The target is the small subunit of ethanolamine ammonia-lyase: MKLRTPARLGLGRAGARYKTMSMLRMRADHAAAQDSVFSHVDDAFVEKNGFVPVQTLCQNKDEYLTRPDRGRRFDEANQAIIKKTLGQNPKVVLAVGDGLSSAAIEANAVDCIQAAQAGLKTYGLESGPVLFIKYCRVGASDHIGELTGAEAVCLLVGERPGLVTAESMSAYLTYKPHIGIPESKRTVISNIHRQGTTAVEAGAHIAELIKTMLEKKASGIDLR

The starting design is a 64-residue minibinder: RTLLEIVKEYLKEFYGYDDVDDVDYEEKQEDNIYTFIFEFEEGLVIAYVFLDENGNYSIDINQL

Predicted complex (target, then binder):
């Protein structure tokens, strides 16, 4: 990836919450003119692939952008769905998170999940039903772990076409995620798209990593 | 390490942004949420750091 020299904003460091909301509003308005970047995954896609839909505390895109805390947690109704779907102490959870970019998810997630499930099966492991999480931040996996006692959680998240990468997907894998788990405990596979790590290759890597995480009872920095 | 240093390392490792001399905007929100905004030629990168009472942190990124 190319290195870039950052340009400075003309704004000072006072009232950062106020300034953060103002800047996010301005950038969100600009990005909304590019509807393809902010479109959500169609409900038909979720149903067609047998994913179980849930939603974070976020009610809309503006809340998702400005309230990152709400994109990491579920209300009581969605918590009940998660617990019913996954049961108690599942070994492997696969989830797909919809955030800023639906295109990356629609292009890559199904192939990646199918490859991961096939790989897991070769190791004598199975996932339960796959969650689909609307308005999803990475930290949503921590609440899922807290609710269920899940051992390994893999969350696929679509990345907006950014400053240095094409439209892509990332996988965040955590051993025994819980609220308060340090970011250093997450294992990340980034740059999942046709010209990077393909969805199928990423799925195979996810399965191998999950096996390793379960064997070593660790993820992120602790896997070394 | 400071939270800013942690964010810079995270952006380098997982997003490829390693030419960041300083943050363009930062704040502490309620509930120990820290916001860091970096402006690049093509857009903004916003990092949210969630810090708990034990000094553990997690990070969420917006690329706008």
């Amino acid at each position: 990836m190319k290195l870039r020299t950052p340009a400075r904003l003309g704004l000072g460091r006072a009232g950062a919450r106020y300034k953060t909301m103002s800047m996010l509003r301005m950038r969100a308005d600009h990005a909304a003119a590019q509807d393809s970047v902010f479109s959500h995954v169609d409900d038909a896609f979720v149903e067609k692939n047998g994913f179980v839909p849930v939603q974070t505390l976020c009610q809309n895109k503006d809340e998702y952008l400005t309230r990152p805390d709400r994109g990491r947690r579920f209300d009581e109704a969605n918590q009940a769905i998660i617990k019913k779907t996954l049961g108690q102490n599942p070994k492997v959870v696969l989830a797909v998170g919809d955030g800023l970019s639906s295109a990356a998810i629609e292009a890559n997630a199904v192939d990646c999940i199918q490859a991961a499930q096939a790989g897991l099966k070769t190791y004598g492991l199975e996932s339960g039903p796959v969650l689909f999480i609307k308005y999803c931040r990475v930290g949503a996996s921590d609440h899922i772990g807290e609710l269920t006692g899940a051992e390994a959680v893999c969350l696929l998240v679509g990345e907006r076409p950014g400053l240095v990468t094409a439209e892509s997907m990332s996988a965040y894998l955590t051993y025994k995620p819980h609220i308060g788990i340090p970011e250093s405990k997450r294992t990340v596979i980034s740059n999942i798209h046709r010209q990077g790590t393909t969805a199928v290759e990423a799925g195979a890597h996810i399965a191998e990593l999950i096996k390793t995480m379960l064997e070593k009872k660790a993820s992120g920095i602790d896997l070394r | 390490r400071t939270l800013l240093e942690i964010v810079k390392e995270y952006l380098k490792e997982f997003y490829g942004y390693d030419d960041v001399d300083d943050v363009d905007y930062e704040e502490k929100q309620e509930d120990n949420i820290y916001t860091f905004i970096f402006e690049f030629e093509e857009g903004l990168v916003i990092a949210y750091v969630f810090l708990d009472e034990n000094g553990n942190y997690s990070i969420d990124i917006n690329q706008l």

The binder lays a four-stranded sheet and one helix against the target. The sheet meets a helical stretch that includes target T20, M23, L24 and R27, and a neighbouring patch around target P68, R72 and R137. The binder's fourth strand pairs with the backbone of target E183, while its helix reaches target Y172 and V188. All structures and outcomes described here come from computational prediction, and none has been measured.

The first variant combines E27K, E42D and F50N, and is predicted to weaken binding greatly relative to the starting design. No reliable binding mode emerges. Binder E27 originally hydrogen-bonds to target T20 and lies against target R17, which could repel a lysine. Asparagine also removes the ring that binder F50 rests on target P68, D69 and R72. Binder E42 only grazes the target.

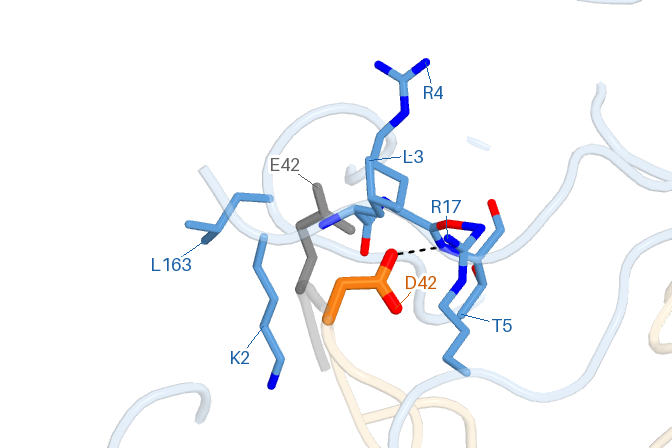
Binder E42D near target L3, R4 and L163, with the old side chain gray, the new one orange and target residues blue. Only one of the repeated predictions is pictured each time, with dashes for its possible hydrogen bonds; the text counts only contacts that most of the models share.

I33E, I37L and L64H together also sharply weaken predicted binding, leaving the binder's placement uncertain. Binder I33 lies against target D69, so glutamate may bring like charges together. The other mutations reshape aliphatic side chains touching target T20 and R27, and their effects cannot be separated.

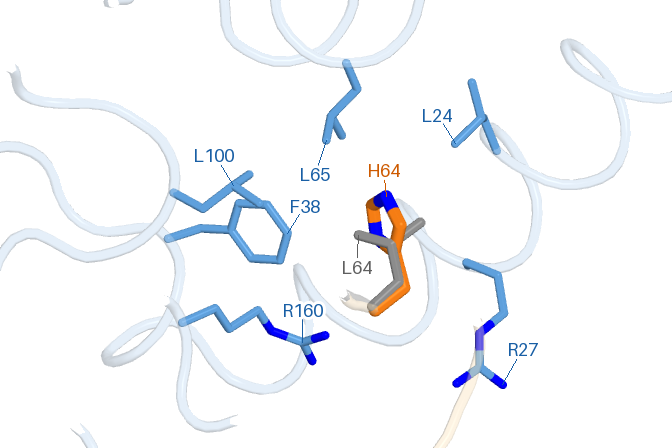
Binder L64H near target L24, R27 and L100.

With F14W, D24E and I46F, modelled binding is much weaker and the complex is poorly defined. Binder F14 sits on target V188 and binder I46 on target L24. Both replacements stay hydrophobic but add bulk, which may crowd these contacts. Loop residue D24 of the binder is peripheral.

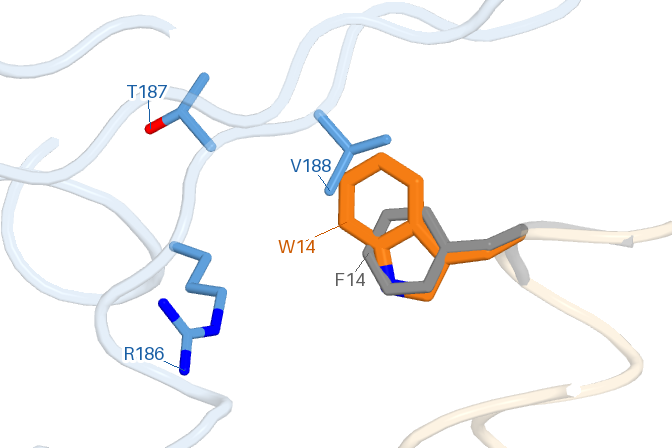
Binder F14W near target R186, T187 and V188.

Pairing E27R with E39I is expected to weaken binding severely. No dependable structure results, but a positive charge again replaces the binder glutamate beside target R17. Isoleucine might suit target L9, which binder E39 touches, yet any such benefit is hidden in this pair.

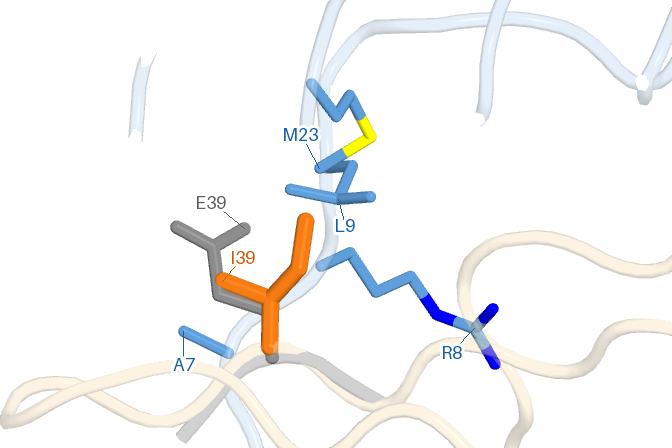
Binder E39I near target R8, L9 and M23.

The next variant, D24P with K28Y, is predicted to strengthen binding. Binder K28 has no consistent partner, whereas tyrosine at this first-strand position lies against target P6, T20 and M21, plausibly burying nonpolar surface. The proline makes no lasting contact, though it may stiffen its loop. The binder shifts, giving up the contacts of its Y25 with target T20 and its E39 with target L9. This variant becomes the current lead.

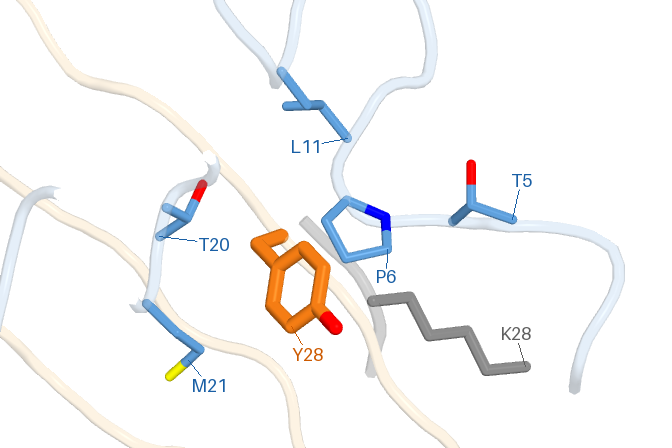
Binder K28Y near target P6, T20 and M21.

Adding F50Y and Q63D weakens predicted binding markedly, and the binder finds no well-defined position. Tyrosine keeps the ring facing target P68, D69 and R72, but adds a hydroxyl that may lack room. Aspartate shortens and charges the binder side chain next to target G162, near the acidic target E159. Either could be responsible.

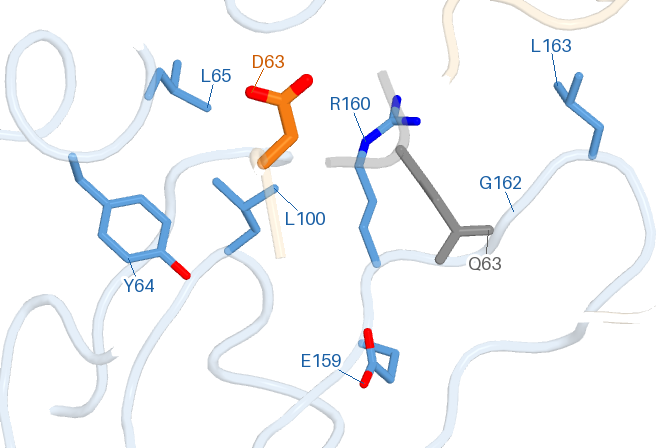
Binder Q63D near target E159, R160 and G162.

Y28I, I46F and I59N are predicted to weaken binding substantially. The complex cannot be modelled with confidence, but the mutations remove the newly gained binder ring and again enlarge the residue facing target L24. Binder I59 holds target E183 through both a backbone hydrogen bond and side-chain contact. Asparagine could keep the bond but offers less nonpolar surface.

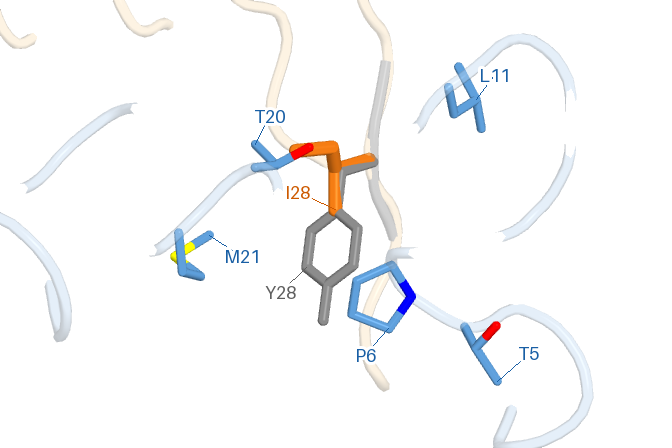
Binder Y28I near target P6, T20 and M21.

A large loss of predicted binding follows Y28F, L44Y and D60N, again without a trustworthy structure. Binder D60 forms a salt bridge with target R72 and touches target R137, so neutralizing it probably costs electrostatic attraction. The variant also strips the hydroxyl from binder Y28 and places a larger side chain against target R27.

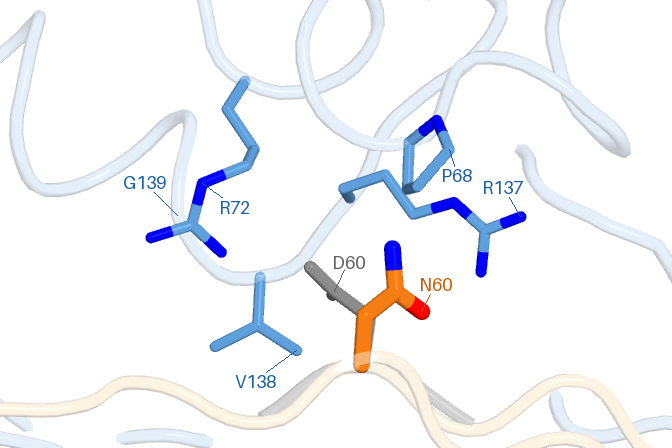
Binder D60N near target R72, R137 and V138.

Combining E26A and Y48D weakens predicted binding. Binder Y48 rests on target P68 and hydrogen-bonds to the backbone of target L65. Aspartate still touches that proline and gains a salt bridge with target R137, while alanine loses the marginal contacts of binder E26. The binder shifts, its F40 leaves target L163, and its D60 loses a hydrogen bond to the backbone of target V138. The new charge pair apparently does not offset these losses and the missing ring.

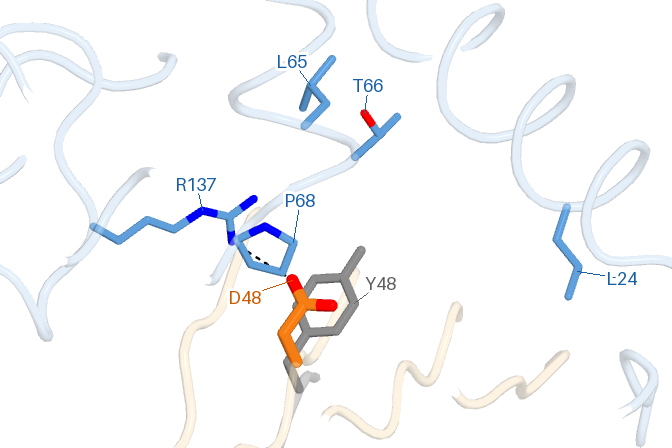
Binder Y48D near target L65, P68 and R137.

Introducing F14L and Y48F strengthens predicted binding. Phenylalanine gives up the hydrogen bond to target L65 but contacts both target L24 and P68, suggesting that the ring matters more here than the hydroxyl. Leucine keeps the contact with target V188, and its backbone now hydrogen-bonds to target S190. As the binder shifts, its E26 forms a salt bridge with target R27, its Y17 bonds to the backbone of target G162, and its Q63 reaches target R160. Both mutations pass into the current lead, though their shares of the gain are unknown.

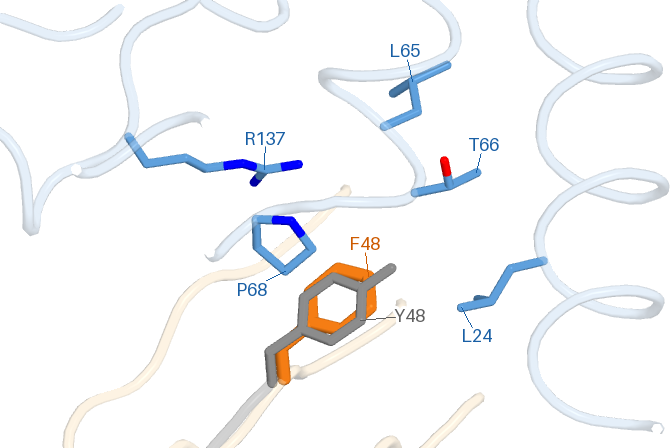
Binder Y48F near target L24, L65 and P68.

Y15E, I37V and F50L leave predicted binding far weaker, with no settled arrangement. In the current lead, binder Y15 hydrogen-bonds to target E159 and Y172, so glutamate would replace a donor with a charge likely to repel the target's carboxylate. The other two mutations trim binder side chains that meet target M23 and the patch around target P68.

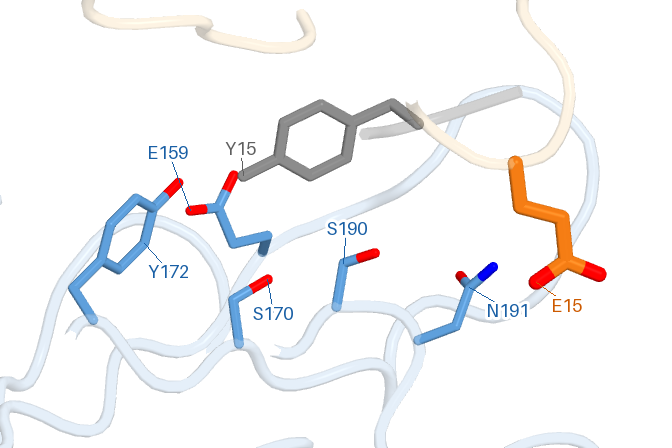
Binder Y15E near target E159, S170 and Y172.

At the binder's C terminus, Q63R and L64V are expected to weaken binding greatly, and the modelled placement becomes unreliable. Binder Q63 hydrogen-bonds to target E159 and the backbone of target G162, and lies along target R160 and P161. Arginine may be too long for this network, or be repelled by target R160. Valine may fall short of target A31 and L100, which binder L64 reaches.

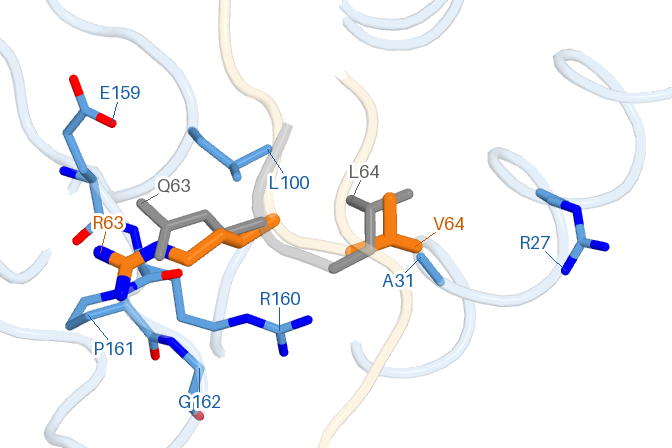
Binder Q63R and L64V near target A31, L100, E159 and R160.

The pair L44F and D52E leaves predicted binding essentially unchanged. Phenylalanine loses the contact that binder L44 makes with target R27, and binder position 52 only brushes target G180 with either side chain. Other contacts also lapse, including a salt bridge between binder E39 and target R27, so the contacts do not explain the neutral result. The current lead is retained.

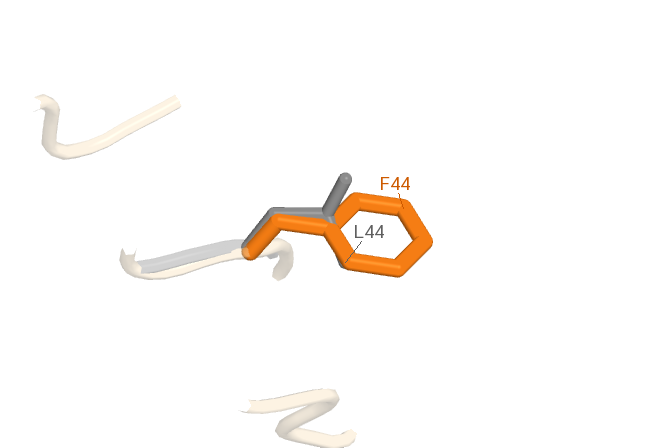
Binder L44F, with no target residue close enough to be drawn.

For P24A with F50L, the prediction is much weaker binding, in a different orientation. Binder position 50 leaves target P68, D69 and R72 and merely grazes target R224, while the alanine lightly touches target A14, G15 and Y18. The recurring losses when binder F50 is replaced suggest that it anchors the sheet, although removing the loop proline may contribute here.

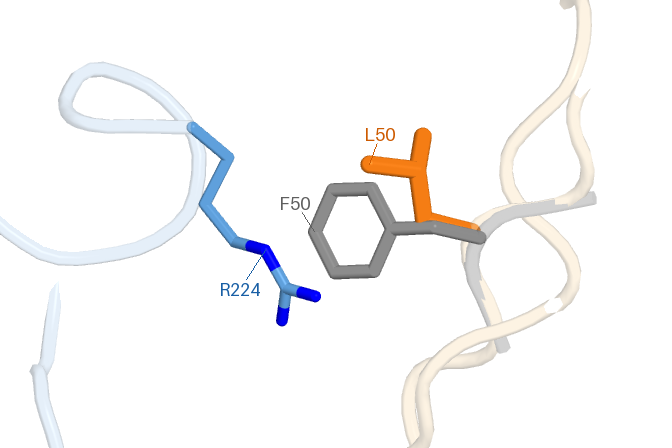
Binder F50L near target R224.

Y10L and Y25F together reduce modelled binding strength sharply and yield no credible complex. Binder Y10, on the helix, lies against target E183 and hydrogen-bonds to it, a bond that a leucine side chain cannot make. Binder Y25 touches target P6 and keeps its ring, so its change looks milder, but it is not tested alone.

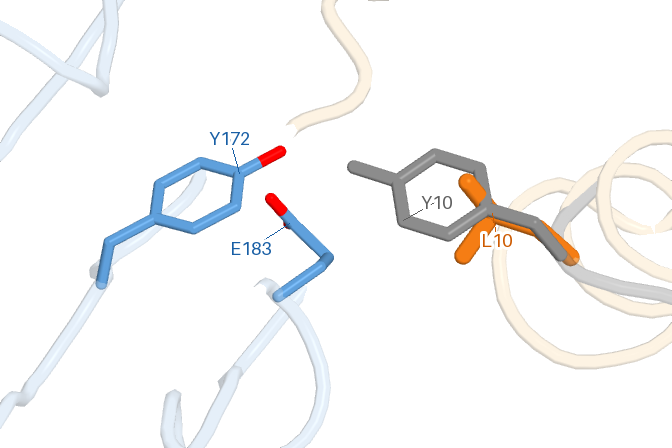
Binder Y10L near target Y172 and E183.

The combination of D22E, E30W and D60E is predicted to strengthen binding. Binder E30 only skims target R17, whereas tryptophan spreads across target R17, T20, M21 and R67, a surface of methionine and long arginine side chains that should suit a broad ring. Glutamate at binder position 60 keeps the salt bridge with target R72 and the contact with target R137. Probably through its extra length, it also touches target P68 and V138 and hydrogen-bonds to the backbone of target V138 and G139. Binder position 22 stays out of steady contact. All three mutations enter the current lead.

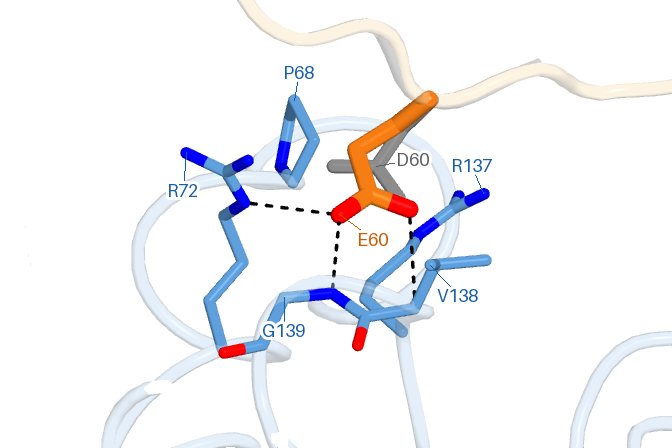
Binder D60E near target P68, R72, R137, V138 and G139.

Y15F with E60K is predicted to weaken binding drastically, leaving the binding mode unresolved. Phenylalanine lacks the hydroxyl that links binder Y15 to target E159 and Y172. Lysine reverses the charge beside target R72 and R137 and cannot accept hydrogen bonds from the nearby backbone. Either change could account for the loss.

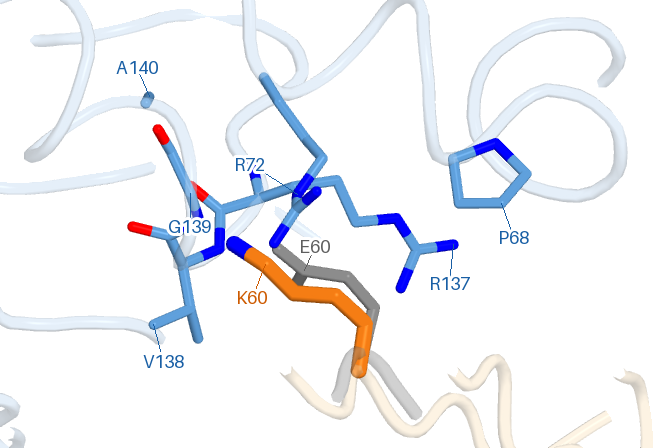
Binder E60K near target R72, R137 and G139.

The best design carries F14L, D22E, D24P, K28Y, E30W, Y48F and D60E. It has a confidently modelled interface and is predicted to bind far more strongly than the starting design.

Its sequence is: RTLLEIVKEYLKELYGYDDVDEVPYEEYQWDNIYTFIFEFEEGLVIAFVFLDENGNYSIEINQL

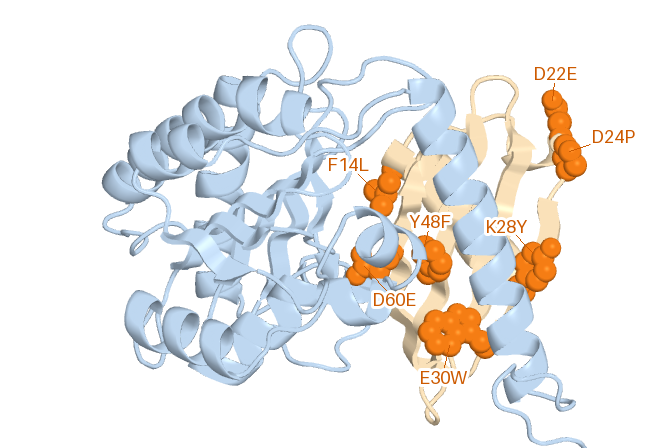
The final complex, with the target pale blue, the binder pale orange and side chains that differ from the start shown as orange spheres.

Since every variant changes several residues, preferences at single positions remain inferences. The predictions favor aromatic rings along the binder's sheet: Y28 and W30 against the target helix around T20, F48 across target L24 and P68, and F50 on target P68, D69 and R72. Aliphatic side chains suit binder L14 against target V188, binder I46 against target L24, and binder L64 against target A31.

The favored polar contacts come from binder E60, facing target R72 and the backbone of target V138 and G139, and from binder E26 and E39, which pair with target R27. Tyrosines at binder positions 10 and 15 supply hydrogen bonds to target Y172, the latter also to target E159, while binder Y57 and I59 hold target E183 through their backbones. The predictions argue against positive charge at binder positions 27, 60 and 63, all near target arginines. They also disfavor larger rings at binder positions 14 and 46, aspartate at 48, and replacement of binder Y10, Y15 or F50.